The target is RuvA from Micrococcaceae, a subunit of the Holliday junction branch migration complex. The starting design is a 92-residue minibinder.

Target sequence: MIASLSGTVEHVALDRAVIAVGGLGVQFSATPQTLSTLHEGRPGAVQTHLVVKEDALTLYGFADRDEREVFEVLITANGVGPRLALAILSVHHPETVRRAVTEEDEKTLTRVPGIGPKMARKIIVELSGRLAPTGEPVPGAEAEASDEPAVETVWHADVVQAMAGLGWSEKEALKAVEATVAARPELDEGRDVAALLRATLRDVGMAGAVRGGR

Starting design: SSEELRRLFQRIFRAFRRIFREFFERFDKMLEAAEENGGDEEEIEEIIEEFDRELDKLVRPFLHFWLIARAFAADDDDDDDEDEEELLRRRR

In silico complex, binder last:
């Protein structure tokens, strides 16, 4: 229905923007990469997809038609709604998504928050044959797809780097992650970055907050 | 624009650092106060349960943001990240 927006960019936030069209400020959700192309006070344009629900109208914006096309196919999969589809496109270039589905690359999909191995396999099975590579080059994607990392080491590094973003040194973060896994080895089995990050931050916070032998 | 996005991410990282620091400090003070006033185990457990709930609310948006920022860094990785590379270099 609404395929594109073009006008003056009124506002850019972390997960949404507003473009003025004919005196109306039209809000849409988009990936950070798409939002980075928009500058407040300047002309801007996005490709769009409207999601219509019984009591809500939500507009999604994309940098180009390829990104929108991949989004539209992704949301046809059971369990993949617009928010998860945006999360996928926030982590991966559209061509990377197309290749991951075609080549049955579960590991590429599991890098997305909210996608575990079960969901990744479901996406691949349901979308097989509906996403095909366009042949456009994808920066760096094949190196990531071809290497089999040391699984535990690679995904622990993600947690360590996230803690570094919050201000812990890499040495402190690594020590904390290792202590948390040593105390709760089941956290090392699922490759759930969110769960391990939460548990590690809890342990560090409680160590600083607790007195009397904790 | 690439530099503008990097500066935006740095501002957001700083905001999360402040939020987590203030969160940990607040609960540390709550636990200290309960201990000083002779708080029983139920009172302390309630504080810890609130800590766990509130921590979960902070971790989800931060992790989502961090993965987005990491994806940007991977696409634009032919330059050194000045702040983080300098920190890593100092530790070595």
């Amino acid at each position: 229905m609404i395929a594109s927006l073009s006008g003056t960019v009124e506002h850019v936030a972390l997960d949404r923007a507003v473009i003025a069209v004919g005196g109306l400020g039209v809000q849409f959700s988009a990936t950070p990469q798409t939002l980075s192309t928009l500058h407040e006070g300047r002309p801007g344009a996005v490709q769009t997809h409207l999601v219509v629900k019984e009591d809500a109208l939500t507009l999604y914006g994309f940098a180009d038609r390829d990104e929108r096309e991949v989004f539209e196919v992704l949301i046809t999969a059971n369990g993949v709604g617009p928010r998860l589809a945006l999360a996928i496109l926030s982590v991966h270039h559209p061509e990377t998504v197309r290749r991951a589905v075609t080549e049955e690359d579960e590991k590429t999909l599991t890098r997305v928050p909210g996608i575990g191995p079960k969901m990744a396999r479901k996406i691949i099975v349901e979308l097989s044959g509906r996403l095909a590579p366009t042949g456009e080059p994808v920066p760096g994607a094949e190196a990531e797809a071809s290497d089999e990392p040391a699984v535990e080491t690679v995904w622990h590094a993600d947690v360590v780097q996230a803690m570094a973003g919050l201000g812990w040194s890499e040495k402190e973060a690594l020590k904390a992650v290792e202590a948390t896994v040593a105390a709760r080895p089941e956290l090392d089995e699922g490759r759930d970055v969110a769960a391990l990050l939460r548990a590690t931050l809890r342990d560090v916070g409680m160590a600083g907050a607790v007195r009397g032998g904790r | 624009s690439s530099e503008e996005l990097r500066r935006l991410f740095q501002r957001i990282f700083r905001a999360f650092r402040r939020i987590f620091r203030e969160f940990f400090e607040r609960f540390d003070k709550m636990l200290e106060a309960a201990e000083e006033n002779g708080g029983d185990e139920e009172e302390i457990e309630e504080i810890i349960e609130e800590f766990d709930r509130e921590l979960d609310k902070l971790v989800r948006p931060f992790l989502h943001f961090w993965l987005i920022a990491r994806a940007f860094a991977a696409d634009d990785d032919d330059d050194d990240d000045e702040d983080e590379e300098e920190l890593l270099r100092r530790r070595r």

The binder lays two helices across a mostly helical site near the target's C-terminus. Helix 1 runs past target residues G165, L166, W168 and G205. Helix 2 covers A162, L197, L201 and M206, and pairs charges with D158, R198 and R202. All structures and binding effects here are computed estimates that only experiments could confirm.

Each trial changes the template, meaning the best design so far. Changes are always in the binder, and residues numbered above 92 are the target's.

Does E32W with R70H reduce binding to the target? Yes, predicted binding falls, and the template stays. Position 32 in helix 1 makes no lasting contact as either residue. R70 in helix 2 forms a salt bridge with D158, which the shorter, mostly uncharged histidine gives up, and binder L31 leaves A209 as the pose shifts. The lost bridge is a plausible cause, though neither change is tested alone.

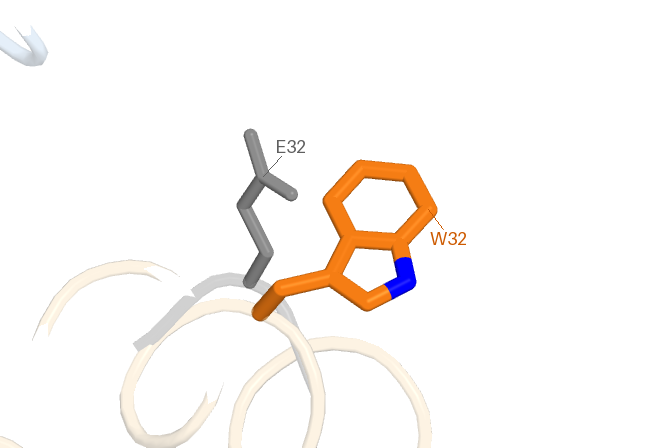
Position 32 in E32W has no target residue close enough to draw; close-ups show old side chains in gray, new ones in orange and target residues in blue. Only one of the repeated predictions is pictured each time, with dashes for its possible hydrogen bonds; the text follows the consensus of the predictions, so the two can differ.

In which direction does R60P shift affinity? Upward, by prediction, and it enters the template. Neither residue at this helix 2 position holds on to the target. Proline can bend a helix, and the pose does move: binder F27 gains G205, while F20 loses L201 and D56 stops packing against R198. The benefit seems indirect, and these contacts do not clearly explain it.

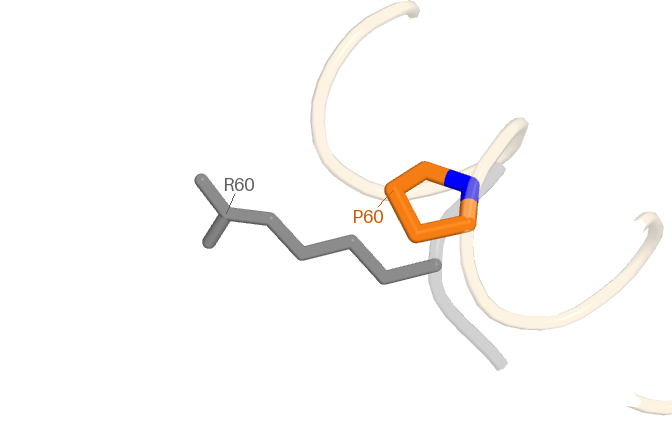
R60P is shown with no target residue near enough to draw.

Suppose the budget covers only variants that improve binding. Does H64F with D75E qualify? It doesn't; predicted binding is flat, so neither change is kept. Both positions lie in helix 2 and lack steady target contacts before and after. Binder F20 regains L201 in a shifted pose, with no evident benefit.

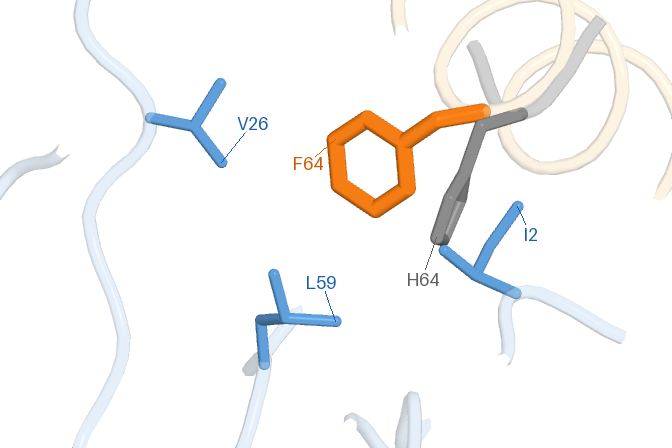
H64F is shown with target residues I2, V26 and L59.

Would a variant with F24Y and D80F lose grip on the target? No, its modelled grip tightens, and both changes join the template. F24 in helix 1 rests against W168, L201 and G205. Tyrosine keeps the ring on W168 and G205 and adds a hydrogen bond to the backbone of L201. Binder F20 also recovers L201, while F27 leaves G205. Loop position 80 stays clear of the target, so the new hydroxyl is the likelier, though unproven, source of the gain.

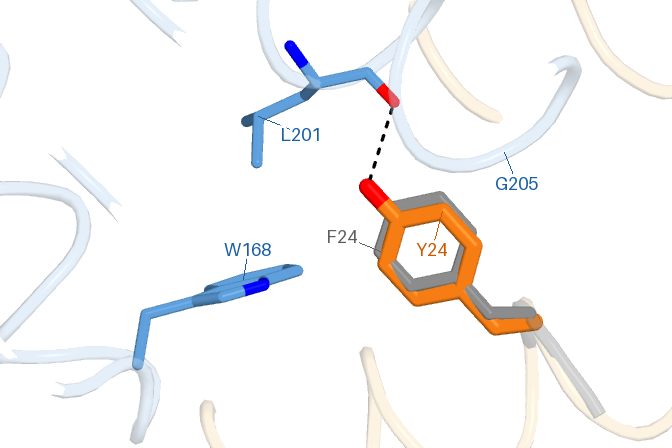
F24Y is shown with target residues W168, L201 and G205.

Is E35F with L63R a downgrade from the template? Yes, a large predicted downgrade, with no reliable bound arrangement. E35 in helix 1 has no regular target partner, whereas L63 in helix 2 lies against A194 and L197. Arginine would bring a charge onto that nonpolar patch, close to the positive R198, which makes it the stronger suspect.

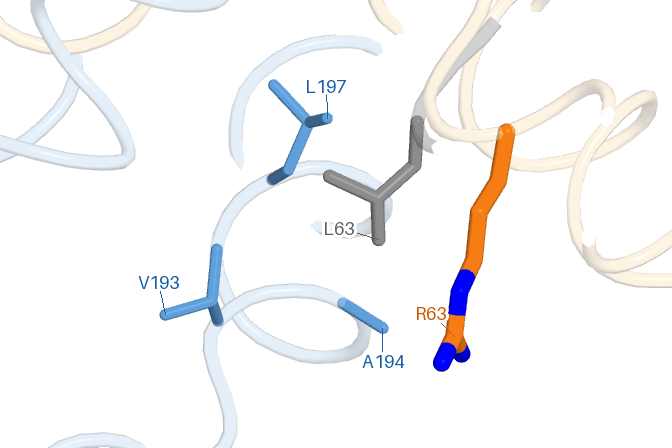
L63R is shown with target residues V193, A194 and L197.

Does F62R weaken binding? Yes, the prediction is far poorer, and the binder can no longer be placed with confidence. F62 in helix 2 sits against A162, L166 and L197. These hydrophobic side chains suit a phenyl ring and offer nothing to offset a buried charge, which probably explains the loss.

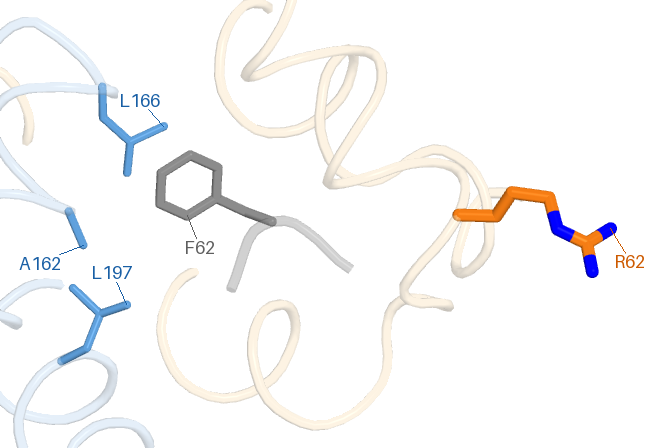
F62R is shown with target residues A162, L166 and L197.

Which way does F20H move affinity? Sharply downward, in the model. F20 in helix 1 spans L166 and L201. Histidine keeps L166 and forms a hydrogen bond with W168, but loses L201, while binder F62 picks up G165. A new hydrogen bond apparently cannot repay the loss of a nonpolar ring between two leucines.

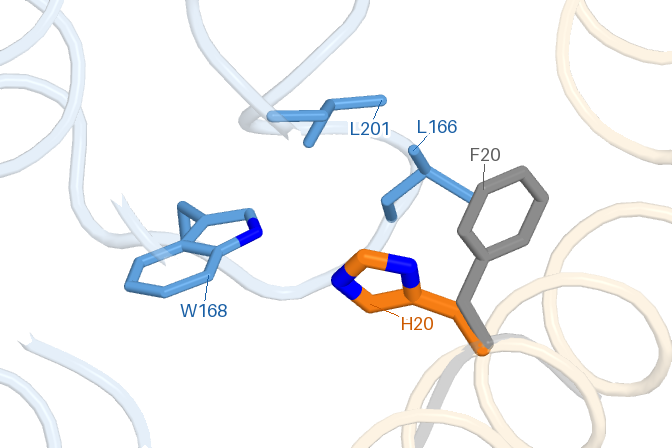
F20H is shown with target residues L166, W168 and L201.

If only better binders are worth making, does F51T qualify? It doesn't; predicted binding drops steeply. F51 in helix 2 lies against R202 and M206, and the much smaller threonine holds neither. Its binder neighbour D52 also loses a salt bridge with R198. The ring probably both covers this surface and helps keep the helix seated.

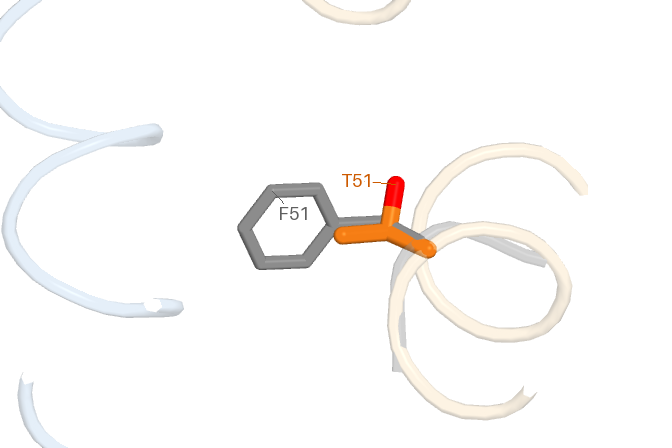
F51T is shown with no target residue within drawing range.

Would I48V with F62L loosen the binder's hold? Yes, its computed hold is looser. Both changes are in helix 2. Valine at 48 retains isoleucine's contact with M206, but leucine at 62 keeps only L166, giving up A162 and L197. This suggests that being hydrophobic is not enough at 62 and that shape matters too, although I48V may contribute.

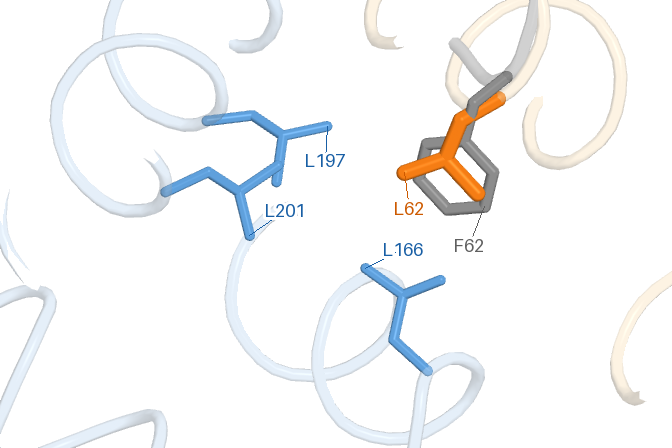
F62L is shown with target residues L166, L197 and L201.

Should Y24F with F62Y count as a downgrade? Yes, a severe one by prediction, leaving no trustworthy pose. Y24F removes the hydroxyl that bonds to the L201 backbone, and F62Y adds one among A162, L166 and L197. Earlier templates dock with phenylalanine at 24, so a polar group in the nonpolar patch is the more likely culprit.

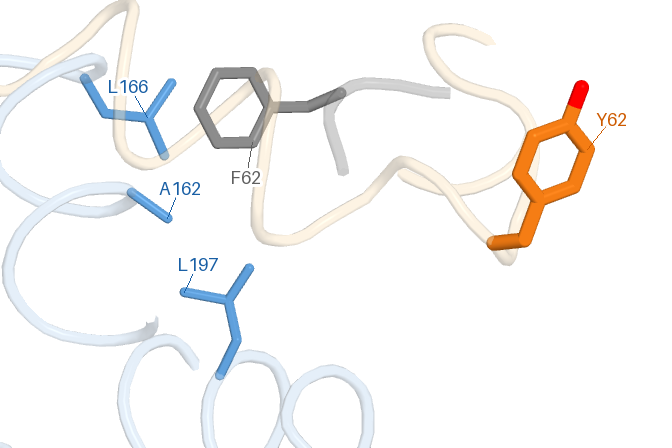
F62Y is shown with target residues A162, L166 and L197.

Does Y24S reduce binding? Yes, predicted binding falls greatly. Serine loses both the contact with W168 and the hydrogen bond to L201, and only grazes G205. Other helix 1 contacts rearrange: F20 trades L166 for W168, R17 stops packing against G165, and F27 leaves M206. A hydroxyl seems useful here only on a ring that fills the space and carries it to the target's backbone.

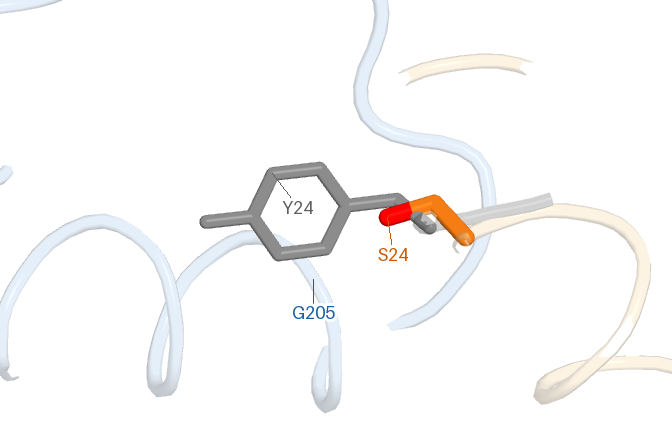
Y24S is shown with target residue G205.

In which direction does E35L with W66F shift affinity? Neither; predicted affinity is about the same, and the template stands. Position 35 remains out of steady contact. At 66 in helix 2, phenylalanine keeps tryptophan's contacts with Q161 and A162 but loses D158. The smaller ring appears to cover the part that matters.

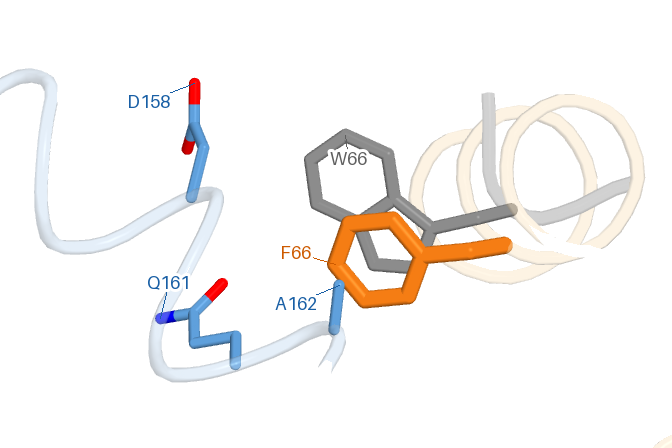
W66F is shown with target residues D158, Q161 and A162.

With funds for improvements only, does F20V with F62L make the cut? It doesn't; computed binding is far weaker. Valine at 20 touches L166 and W168 but misses L201, and leucine at 62 again holds only L166. The drop exceeds that of F62L with I48V, which suggests that shrinking position 20 carries its own cost. Like histidine, valine fails to span the two leucines.

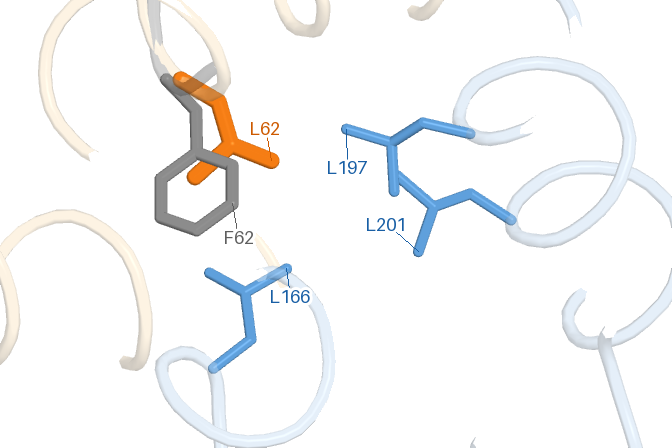
F62L is shown with target residues L166, L197 and L201.

Would E35A with L55R lose grip on the target? Yes, its predicted grip is far looser, and no dependable complex emerges. L55 in helix 2 nestles among R198, L201 and R202, where an arginine would crowd two like charges and remove nonpolar packing. That seems a likelier cause than alanine at 35, a position without a steady target contact in the template.

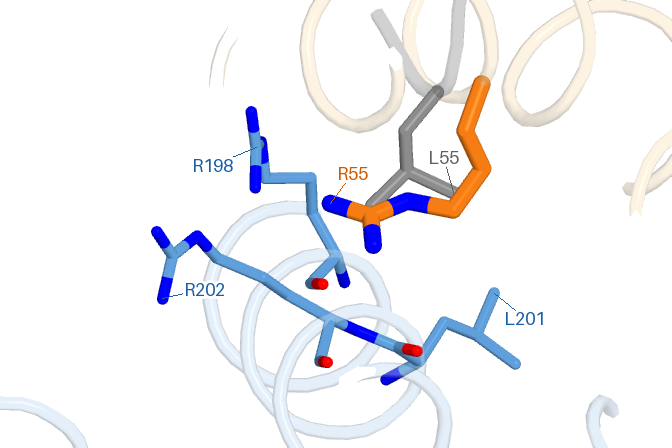
L55R is shown with target residues R198, L201 and R202.

Is D28Y with L67Y a step down from the template? No, it is a predicted upgrade, and both changes are carried forward. D28 in helix 1 only brushes G205. Tyrosine forms a hydrogen bond to that residue's backbone and lies across G205, G208 and A209, whose minimal side chains leave room for a ring. Position 67 in helix 2 goes from no steady contact to a light touch on V193. The contacts point to Y28, though neither change is isolated.

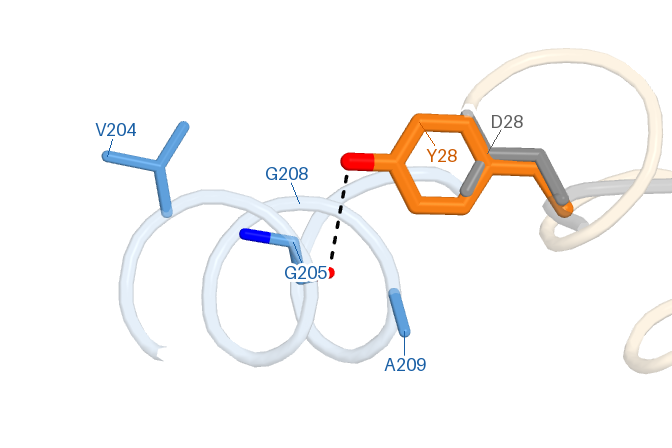
D28Y is shown with target residues V204, G205, G208 and A209.

Does F62W with H64W reduce binding? Yes, and the predicted loss is large. Tryptophan at 62 keeps A162 and L166, adds G165 and forms a hydrogen bond to the A162 backbone, but it loses L197. Position 64 still has no lasting contact, and binder R17 leaves G167. The larger ring may fit the patch poorly, although W64 cannot be ruled out.

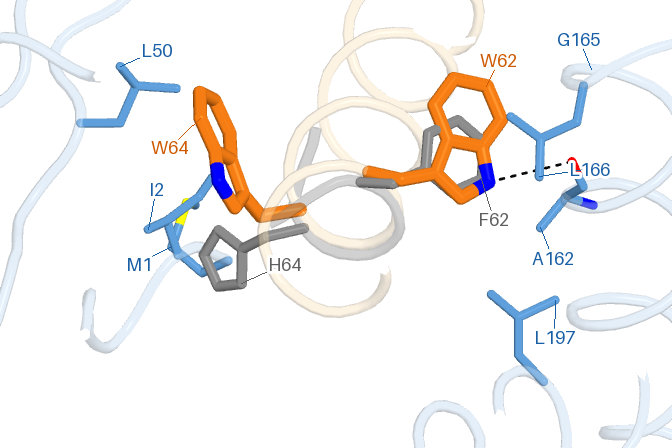
F62W and H64W are shown with target residues including A162, G165, L166 and L197.

Which way does W66F with D77S move affinity? Neither way; modelled affinity holds, and the template is retained. Phenylalanine again keeps Q161 and A162 without D158, while loop position 77 stays off the target. The binder adopts a different pose, which calls for caution, but the result agrees with the earlier W66F trial.

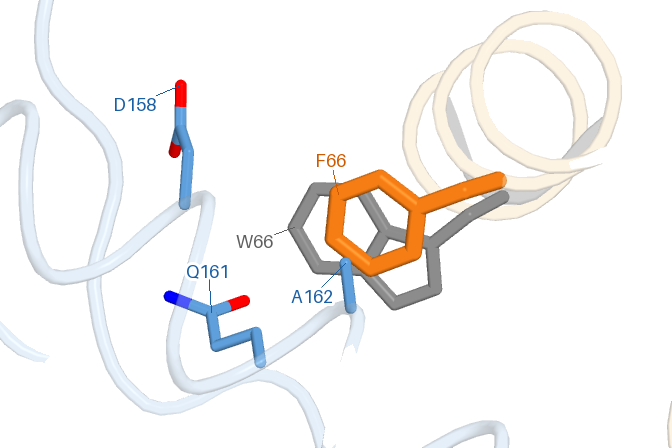
W66F is shown with target residues D158, Q161 and A162.

On a budget reserved for gains, does F16H qualify? It doesn't; predicted binding is level, so the change is dropped. Either ring at this helix 1 position only skims L166. Binder Y28 gains G213 and F62 gains G165, to no clear effect. Histidine is probably tolerated here, unlike at 20, because the position lies at the rim of the interface.

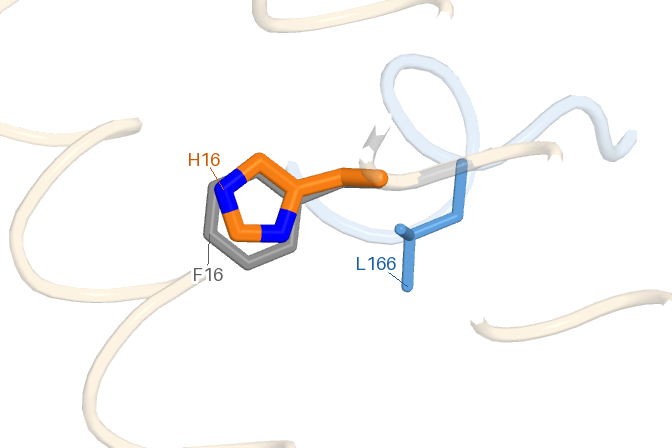
F16H is shown with target residue L166.

The best design overall carries F24Y, D28Y, R60P, L67Y and D80F. It is predicted to bind far better than the start, and its interface is modelled with confidence.

Final design: SSEELRRLFQRIFRAFRRIFREFYERFYKMLEAAEENGGDEEEIEEIIEEFDRELDKLVPPFLHFWYIARAFAADDDDDFDEDEEELLRRRR

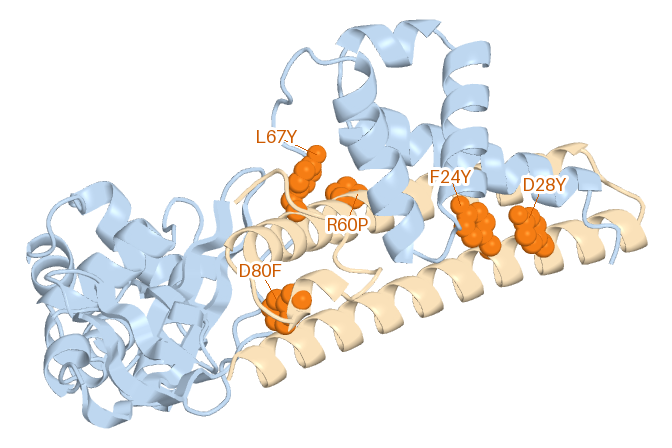
The final complex shows the target in pale blue and the binder in pale orange, with side chains that differ from the start as orange spheres.

Against this target, the predictions favor a nonpolar core: phenylalanine at binder position 20 spanning L166 and L201, at 51 against R202 and M206, and at 62 among A162, L166 and L197, with leucines at 55 and 63. They favor tyrosines at 24 and 28, which combine ring packing with hydrogen bonds to the backbones of L201 and G205. Either tryptophan or phenylalanine serves at 66, and proline at 60 seems to help indirectly. Around the core, the favored design keeps binder D52 and D56 paired with the target's arginines, R70 with D158, and R17 bonded to the G165 backbone.

The predictions argue against positive charge at 55, 62 or 63, against smaller side chains at 20, 24 or 51, and against every replacement tried for F62, though several of these were tested only in pairs. They also disfavor gaining a hydrogen bond at the expense of core packing.